# Side-chain replacements in a nanobody against a HalOD1 domain

The target was the HalOD1 output domain-containing protein from Natronomonas salina.

Target sequence: MRTSVDSGQSTTQSLTVAVVERVANRENVEPLDVPPLNDVIDPDALEALFDDPETAADRVTFNFHGYEVVVEGPEQVRATPLEDPSK

Starting nanobody, numbered sequentially rather than by an antibody scheme: EVQLLESGGGLVQAGDSLRLSCAASGRTFSSYYMGWFRQAPGKEREFVAAIQSINGVRYYADSVKGRFTISRDNAKNTVYLQMNSLKPEDTAIYYCAAASEGRSILSVVRGDLDYWGQGTQVTVSS

Backbone model:
Amino acid sequence: MRTSVDSGQSTTQSLTVAVVERVANRENVEPLDVPPLNDVIDPDALEALFDDPETAADRVTFNFHGYEVVVEGPEQVRATPLEDPSK
Amino acid sequence: EVQLLESGGGLVQAGDSLRLSCAASGRTFSSYYMGWFRQAPGKEREFVAAIQSINGVRYYADSVKGRFTISRDNAKNTVYLQMNSLKPEDTAIYYCAAASEGRSILSVVRGDLDYWGQGTQVTVSS
């Protein structure tokens, strides 16, 4: 489903893009200015996990660029600032 | 060779919390994954949670997400499972498991791990 909004909102369903865009939005930067997600998690493994309808794992949590990221599906990505980023 | 020793199981009431520990002994152990599985009487073993060592990524089964938290203390070579809001259906033998070499998370959640503990019983009464 493509919106007609001229803001340029991406319609991709990639989990990798969704994670990077969530963090970029929180940082108020372009996605290209966010470090590669591959530095902290294997993006192919993340995609494969949620593409498998018989998988036993439904929630993935990791730290990325100062945020705690929680993924439960392509449209269920949250990024919350770490409370103790010095750790 | 690596040995895994679970502790912290017991008999509790519904709604209680428990924390399980799994200590890895032997030579310095740099696992790819450590995790928890459980098996209730008459049922197949099921995945509960796993943590990837190098990056701290944590994975949870749907049945326990929001209630259980896996964590790791690298200095002690130990993983923990904090189990909150326990239900009678959480009653099972809980097994710690680990892989010391590369593994996909898809293989991990199916139980393709190199080392297994003896298990610790958790019983939740209503």

All structures and binding effects described here were predicted by computation, and none was measured.

1. The first mutant combined L106Y and V109Y in CDR3, and it ranked far worse than its parent, the starting nanobody. In the parent, L106 rested against the target's helical residues A48 and L49, while V109 just brushed the target loop at T55, A56 and A57. The mutant gave no reliable model of the complex. Tyrosine is bulkier and more polar than either original residue and may have been hard to fit, but the pair did not reveal which replacement mattered.

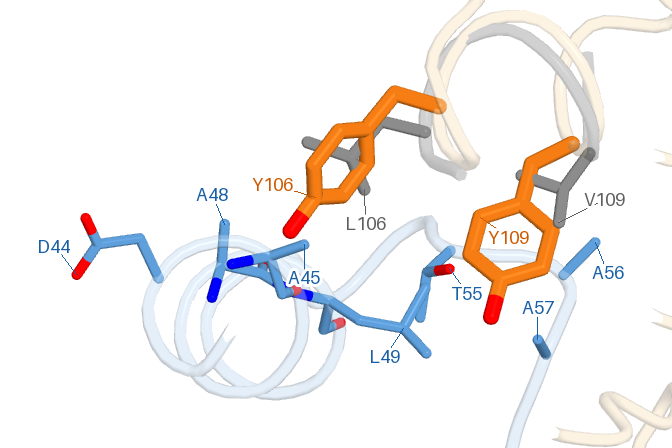
L106Y and V109Y overlaid on the parent's pose near target D44, A45, A48, L49, T55, A56 and A57, with old side chains in gray, new ones in orange and target residues in blue. These views use one predicted model apiece and draw its polar contacts as dashes; some don't hold up in repeat predictions, and the text doesn't count them.

2. Pairing V57S in CDR2 with L106K in CDR3 was predicted to impair binding severely. The nanobody's V57 had nestled against target I41 and F62, and its L106 against target A48 and L49. No dependable binding arrangement emerged for the mutant. Both replacements put a polar group against a greasy surface, where it would give up water and get little in return, so either could have been responsible.

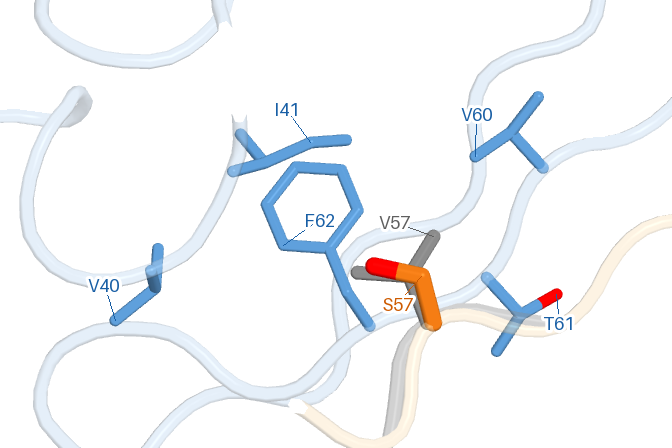
V57S superimposed on the parent's pose, with target V40, I41, V60, T61 and F62.

3. I54K, in CDR2, was predicted to improve binding. Neither the isoleucine nor the lysine made a lasting contact with the target, so direct contacts did not explain the gain. Lysine suits an exposed position better than isoleucine does, and its positive charge might have complemented this acidic target from a distance, but both ideas are conjecture. I54K was carried forward, and this mutant became the parent.

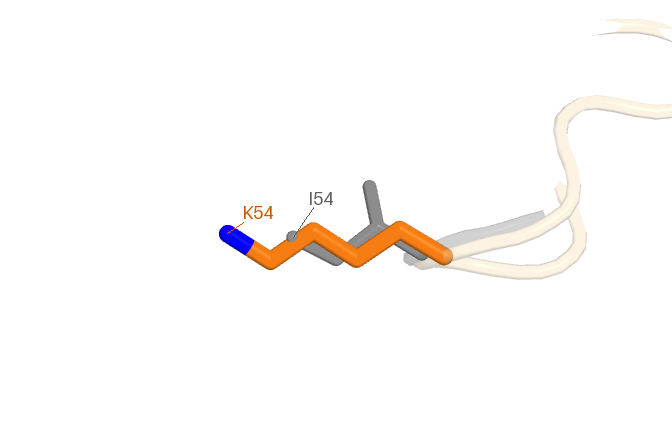
I54K, with no target residue near enough to be drawn.

4. With V109I in CDR3, the nanobody ranked worse than the parent. The valine had only grazed target L49, T55, A56 and A57, whereas the isoleucine pressed against A56 and A57. Closer contact therefore did not make a better design. The extra carbon may have nudged CDR3 or the target loop out of a preferred position, although the contacts did not show such a cost directly.

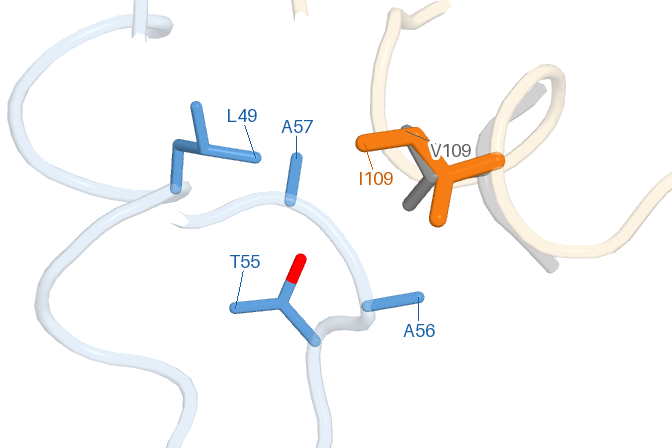
V109I beside target L49, T55, A56 and A57.

5. The CDR2 replacement R58G was predicted to destabilize the complex greatly. In the parent, R58 formed a backbone-to-backbone hydrogen bond with T61 on a target strand, lay against that same residue and made a salt bridge with target E68. The glycine mutant could not be placed on the target with confidence. Glycine removes the side chain and also loosens the main chain, which plausibly made the backbone pairing harder to hold.

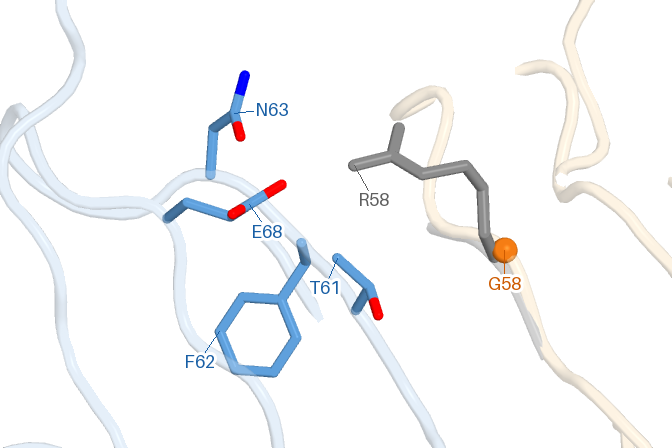
R58G laid over the parent's pose, with target T61, F62, N63 and E68.

6. R58E, at the same position, left predicted binding essentially unchanged. The glutamate lost the arginine's side-chain contact with target T61 and its salt bridge with target E68, but it kept the backbone hydrogen bond to T61. That even a charge reversal was tolerated suggested that the main chain mattered more here than the salt bridge. With no gain on offer, the parent kept R58.

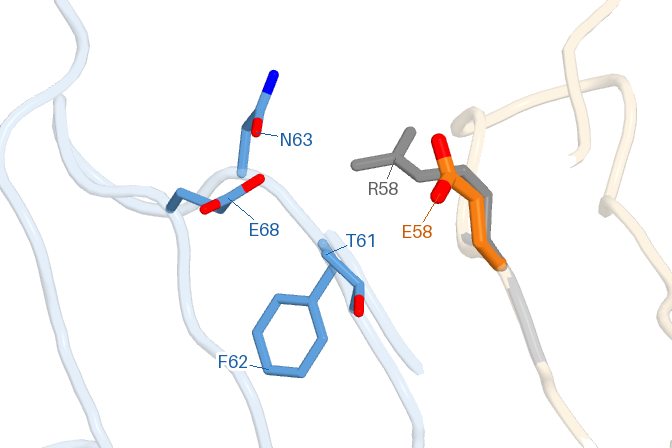
R58E next to target T61, F62, N63 and E68.

7. A mutant carrying both R58E and V109I ranked worse than the parent. As before, the nanobody's E58 kept only the backbone bond to target T61, and its I109 leaned on target A56 and A57. A salt bridge between nanobody K65 and target D58 also disappeared. Since R58E alone had been neutral and V109I alone unfavorable, the isoleucine was the likelier cause.

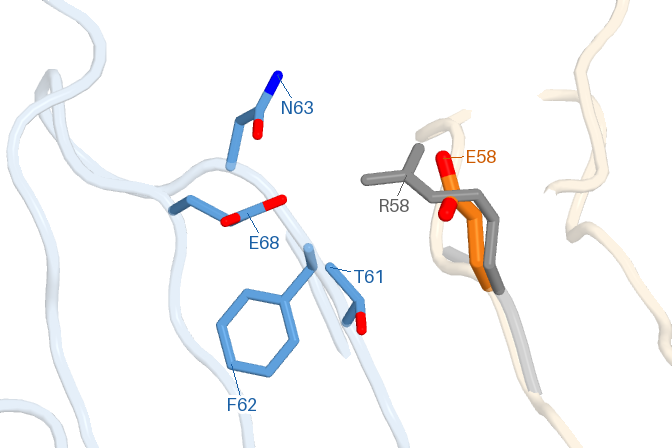
R58E from the double mutant, with target T61, F62, N63 and E68.

8. R58F together with L106F was predicted to impair binding sharply. The parent's R58 had engaged target T61 and E68, and its L106 had covered target A48 and L49, but the mutant yielded no trustworthy complex in which to follow those contacts. Phenylalanine preserved the nonpolar character of position 106, so its broad, rigid ring may have been the wrong shape for that helix surface. The accompanying ring at position 58 could equally have been at fault.

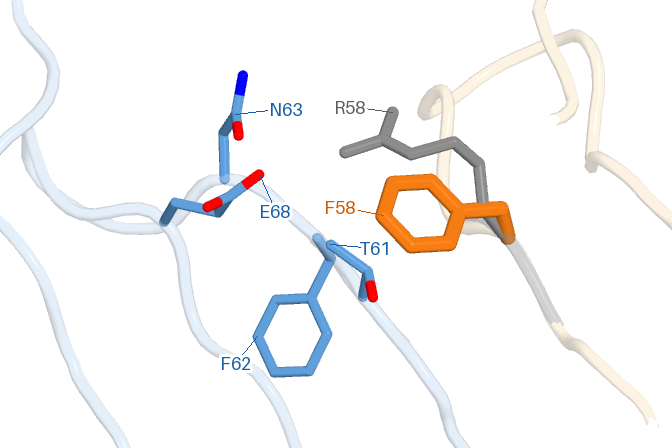
R58F overlaid on the parent's pose beside target T61, F62, N63 and E68.

9. V57T on its own ranked far worse than the parent. The valine had sat against target I41 and F62, and with threonine in its place no convincing pose was found. The two side chains have nearly the same size and branching, differing by a hydroxyl in place of a methyl group. This pointed to polarity as the problem, with a hydroxyl poorly suited to the hydrophobic patch, and the same reading fitted the earlier mutant containing V57S.

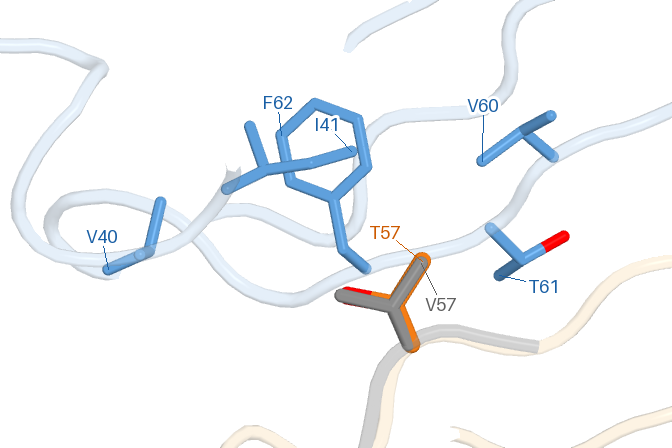
V57T superimposed on the parent's pose, with target V40, I41, V60, T61 and F62.

10. The CDR3 replacement I105L was predicted to destabilize the complex substantially. In the current parent, I105 made only glancing contact with target A45, although it had lain against target L49 in the starting design. The leucine mutant had no reliable bound arrangement. So light a contact did not account for so large an effect. Isoleucine branches closer to the backbone than leucine, and that shape may have helped to hold CDR3 in position.

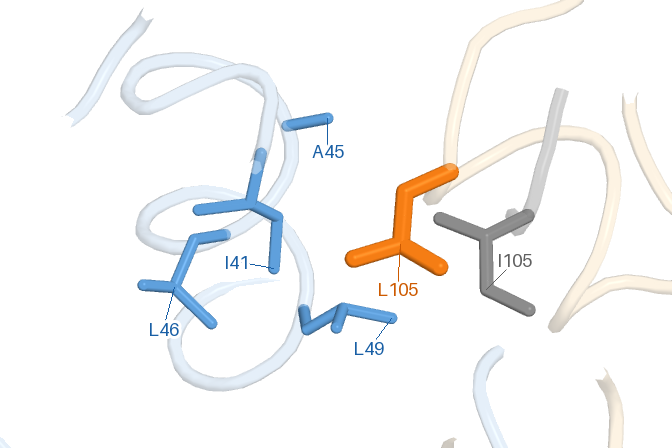
I105L near target I41, A45, L46 and L49.

11. G56S, in CDR2, ranked about level with the parent. Glycine and serine alike only skimmed target T61. Elsewhere, nanobody N55 gained a hydrogen bond to the backbone of target D39 and a contact with target V40, while nanobody K65 settled against target D58. The position evidently had room for a small side chain, but the added contacts brought no net predicted benefit, and the replacement was not kept.

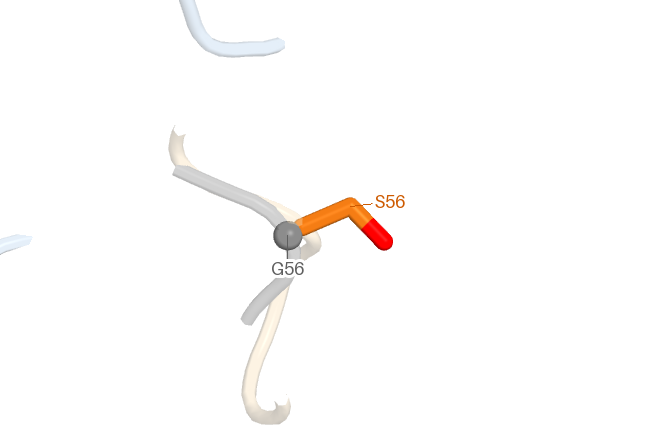
G56S, with no target residue within drawing range.

12. Combining R58A and Y59F in CDR2 was predicted to impair binding heavily. The alanine retained the backbone bond to target T61 but lost the arginine's side-chain contacts with T61 and E68. The nanobody's Y59 had been seated against target L49 and V60, whereas the phenylalanine only brushed target R59 and V60. Nanobody K65 lost its salt bridge to target D58, and new contacts from nanobody N55, I105 and V109 to target V40, I41 and A57, respectively, did not compensate. Because R58E had shed the same arginine contacts harmlessly, suspicion fell on the loss of the tyrosine hydroxyl and the looser seating of the ring, though Y59F was not tested alone.

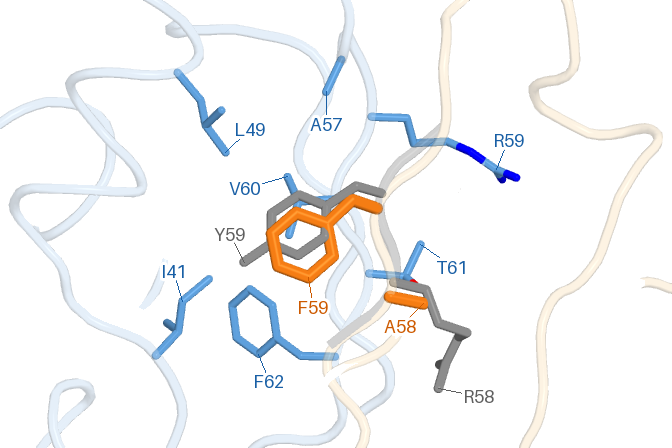
R58A and Y59F with target I41, L49, A57, R59, V60, T61 and F62.

13. The mutant with R58E and I105F ranked far below the parent. The parent's R58 had contacted target T61 and E68, and its I105 had just reached target A45, but the mutant could not be confidently positioned. R58E had been tolerated alone, which implicated the phenylalanine. Taken with I105L, this suggested that position 105 needed a particular shape and that being hydrophobic was not enough.

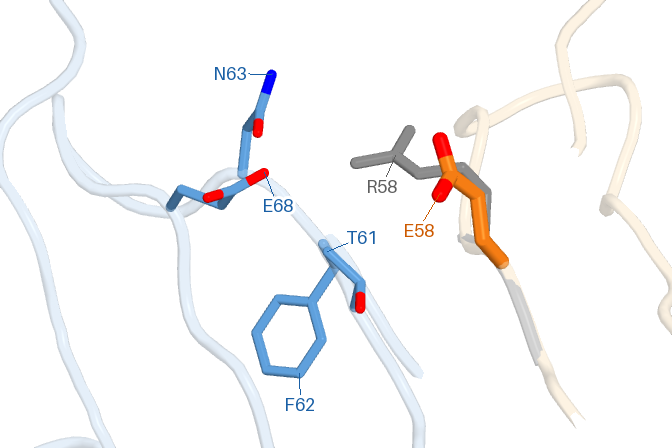
R58E laid over the parent's pose, with target T61, F62, N63 and E68.

14. R58S plus V109A was predicted to destabilize the complex severely. Both replacements shortened a side chain, one that had reached target T61 and E68 and one that had lightly touched target L49 and the loop from T55 to A57. No dependable model of the complex resulted. Serine may have supported the extended backbone at position 58 less well, or alanine may have left a gap at position 109, and this mutant could not separate the two.

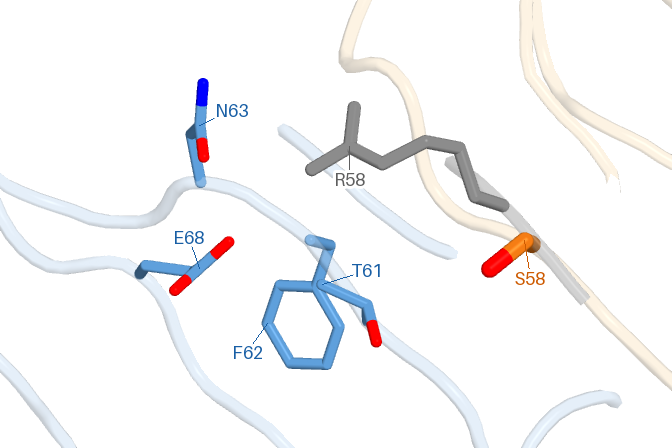
R58S beside target T61, F62, N63 and E68.

15. With Y33N in CDR1 and V57P in CDR2, the nanobody ranked better than the parent. Position 33 had no persistent target contact before or after, while the proline rested on target I41 and F62 just as the valine had. Nanobody R58 traded its packing against target T61 for an additional hydrogen bond to it, and nanobody V109 drew closer to target A57, although the salt bridge from nanobody K65 to target D58 was lost. Proline kept position 57 nonpolar and may have stiffened the loop beside the paired backbone, but neither replacement was tested separately. Both were carried forward into the new parent.

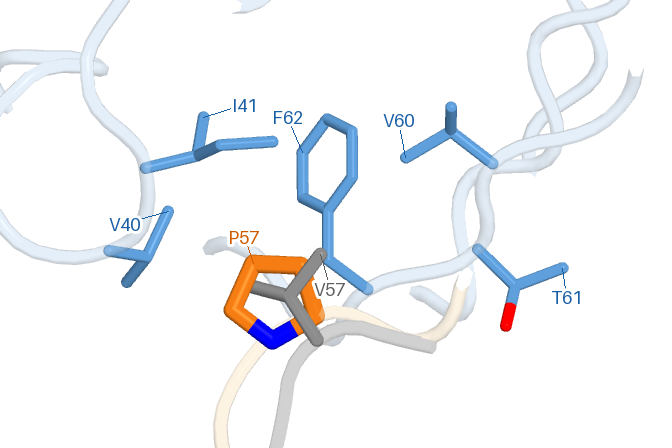
V57P with target V40, I41, V60, T61 and F62.

16. R58S with Y59D was predicted to impair binding drastically. In the parent, R58 was hydrogen-bonded to target T61, including through the backbone, and Y59 lay against target L49 and V60. The mutant produced no credible pose. Aspartate put a short, charged side chain where an aromatic ring had covered nonpolar residues, a likely mismatch, although the serine may have contributed as well.

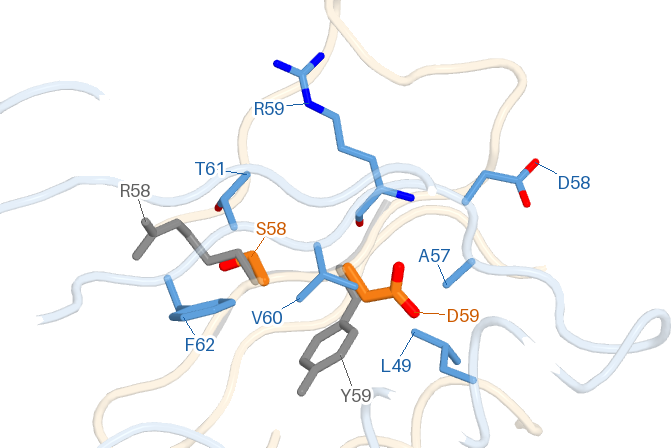
Y59D and R58S overlaid on the parent's pose, with target L49, A57, D58, R59, V60, T61 and F62.

The best design overall came from mutant 15 and carried Y33N, I54K and V57P. It ranked far better than the starting nanobody, and its interface was predicted with confidence.

Final sequence: EVQLLESGGGLVQAGDSLRLSCAASGRTFSSYNMGWFRQAPGKEREFVAAIQSKNGPRYYADSVKGRFTISRDNAKNTVYLQMNSLKPEDTAIYYCAAASEGRSILSVVRGDLDYWGQGTQVTVSS

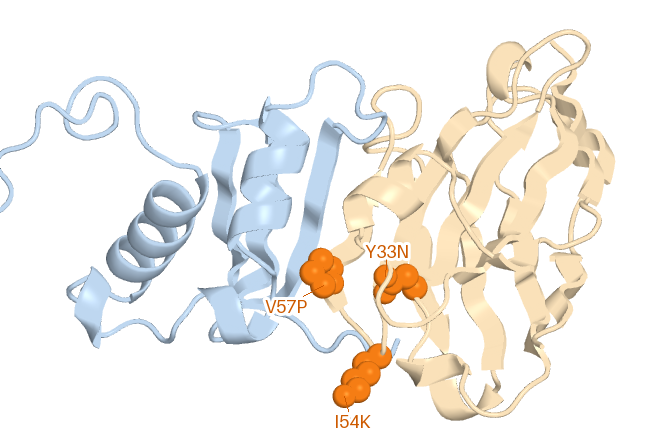
The whole final complex, with the target in pale blue, the nanobody in pale orange and the side chains that differ from the start as orange spheres.

For this target, the predictions favored a binder that paired its backbone with the target strand, through nanobody R58 to target T61 and nanobody Y60 to target D58 and R59. Position 58 accepted arginine or glutamate, but glycine was strongly disfavored. Beside this pairing, the models preferred a compact nonpolar residue at position 57, proline or valine, against target I41 and F62, and tyrosine at position 59 against target L49 and V60.

In CDR3, the favored residues were isoleucine at 105, leucine at 106 against target A48 and L49, and valine at 109, which shared target A56 and A57 with the nanobody's framework residue F47. The evidence for L106 and Y59 came only from paired replacements. Salt bridges from nanobody K65 to target E72 and from nanobody R110 to target D52 completed the modelled interface, though neither residue was varied. Away from direct contact, the best design carried lysine at 54 and asparagine at 33. The predictions argued against polar groups on the hydrophobic patches, against enlarging or reshaping the CDR3 side chains that were tested, and against assuming that more contacts meant a better design.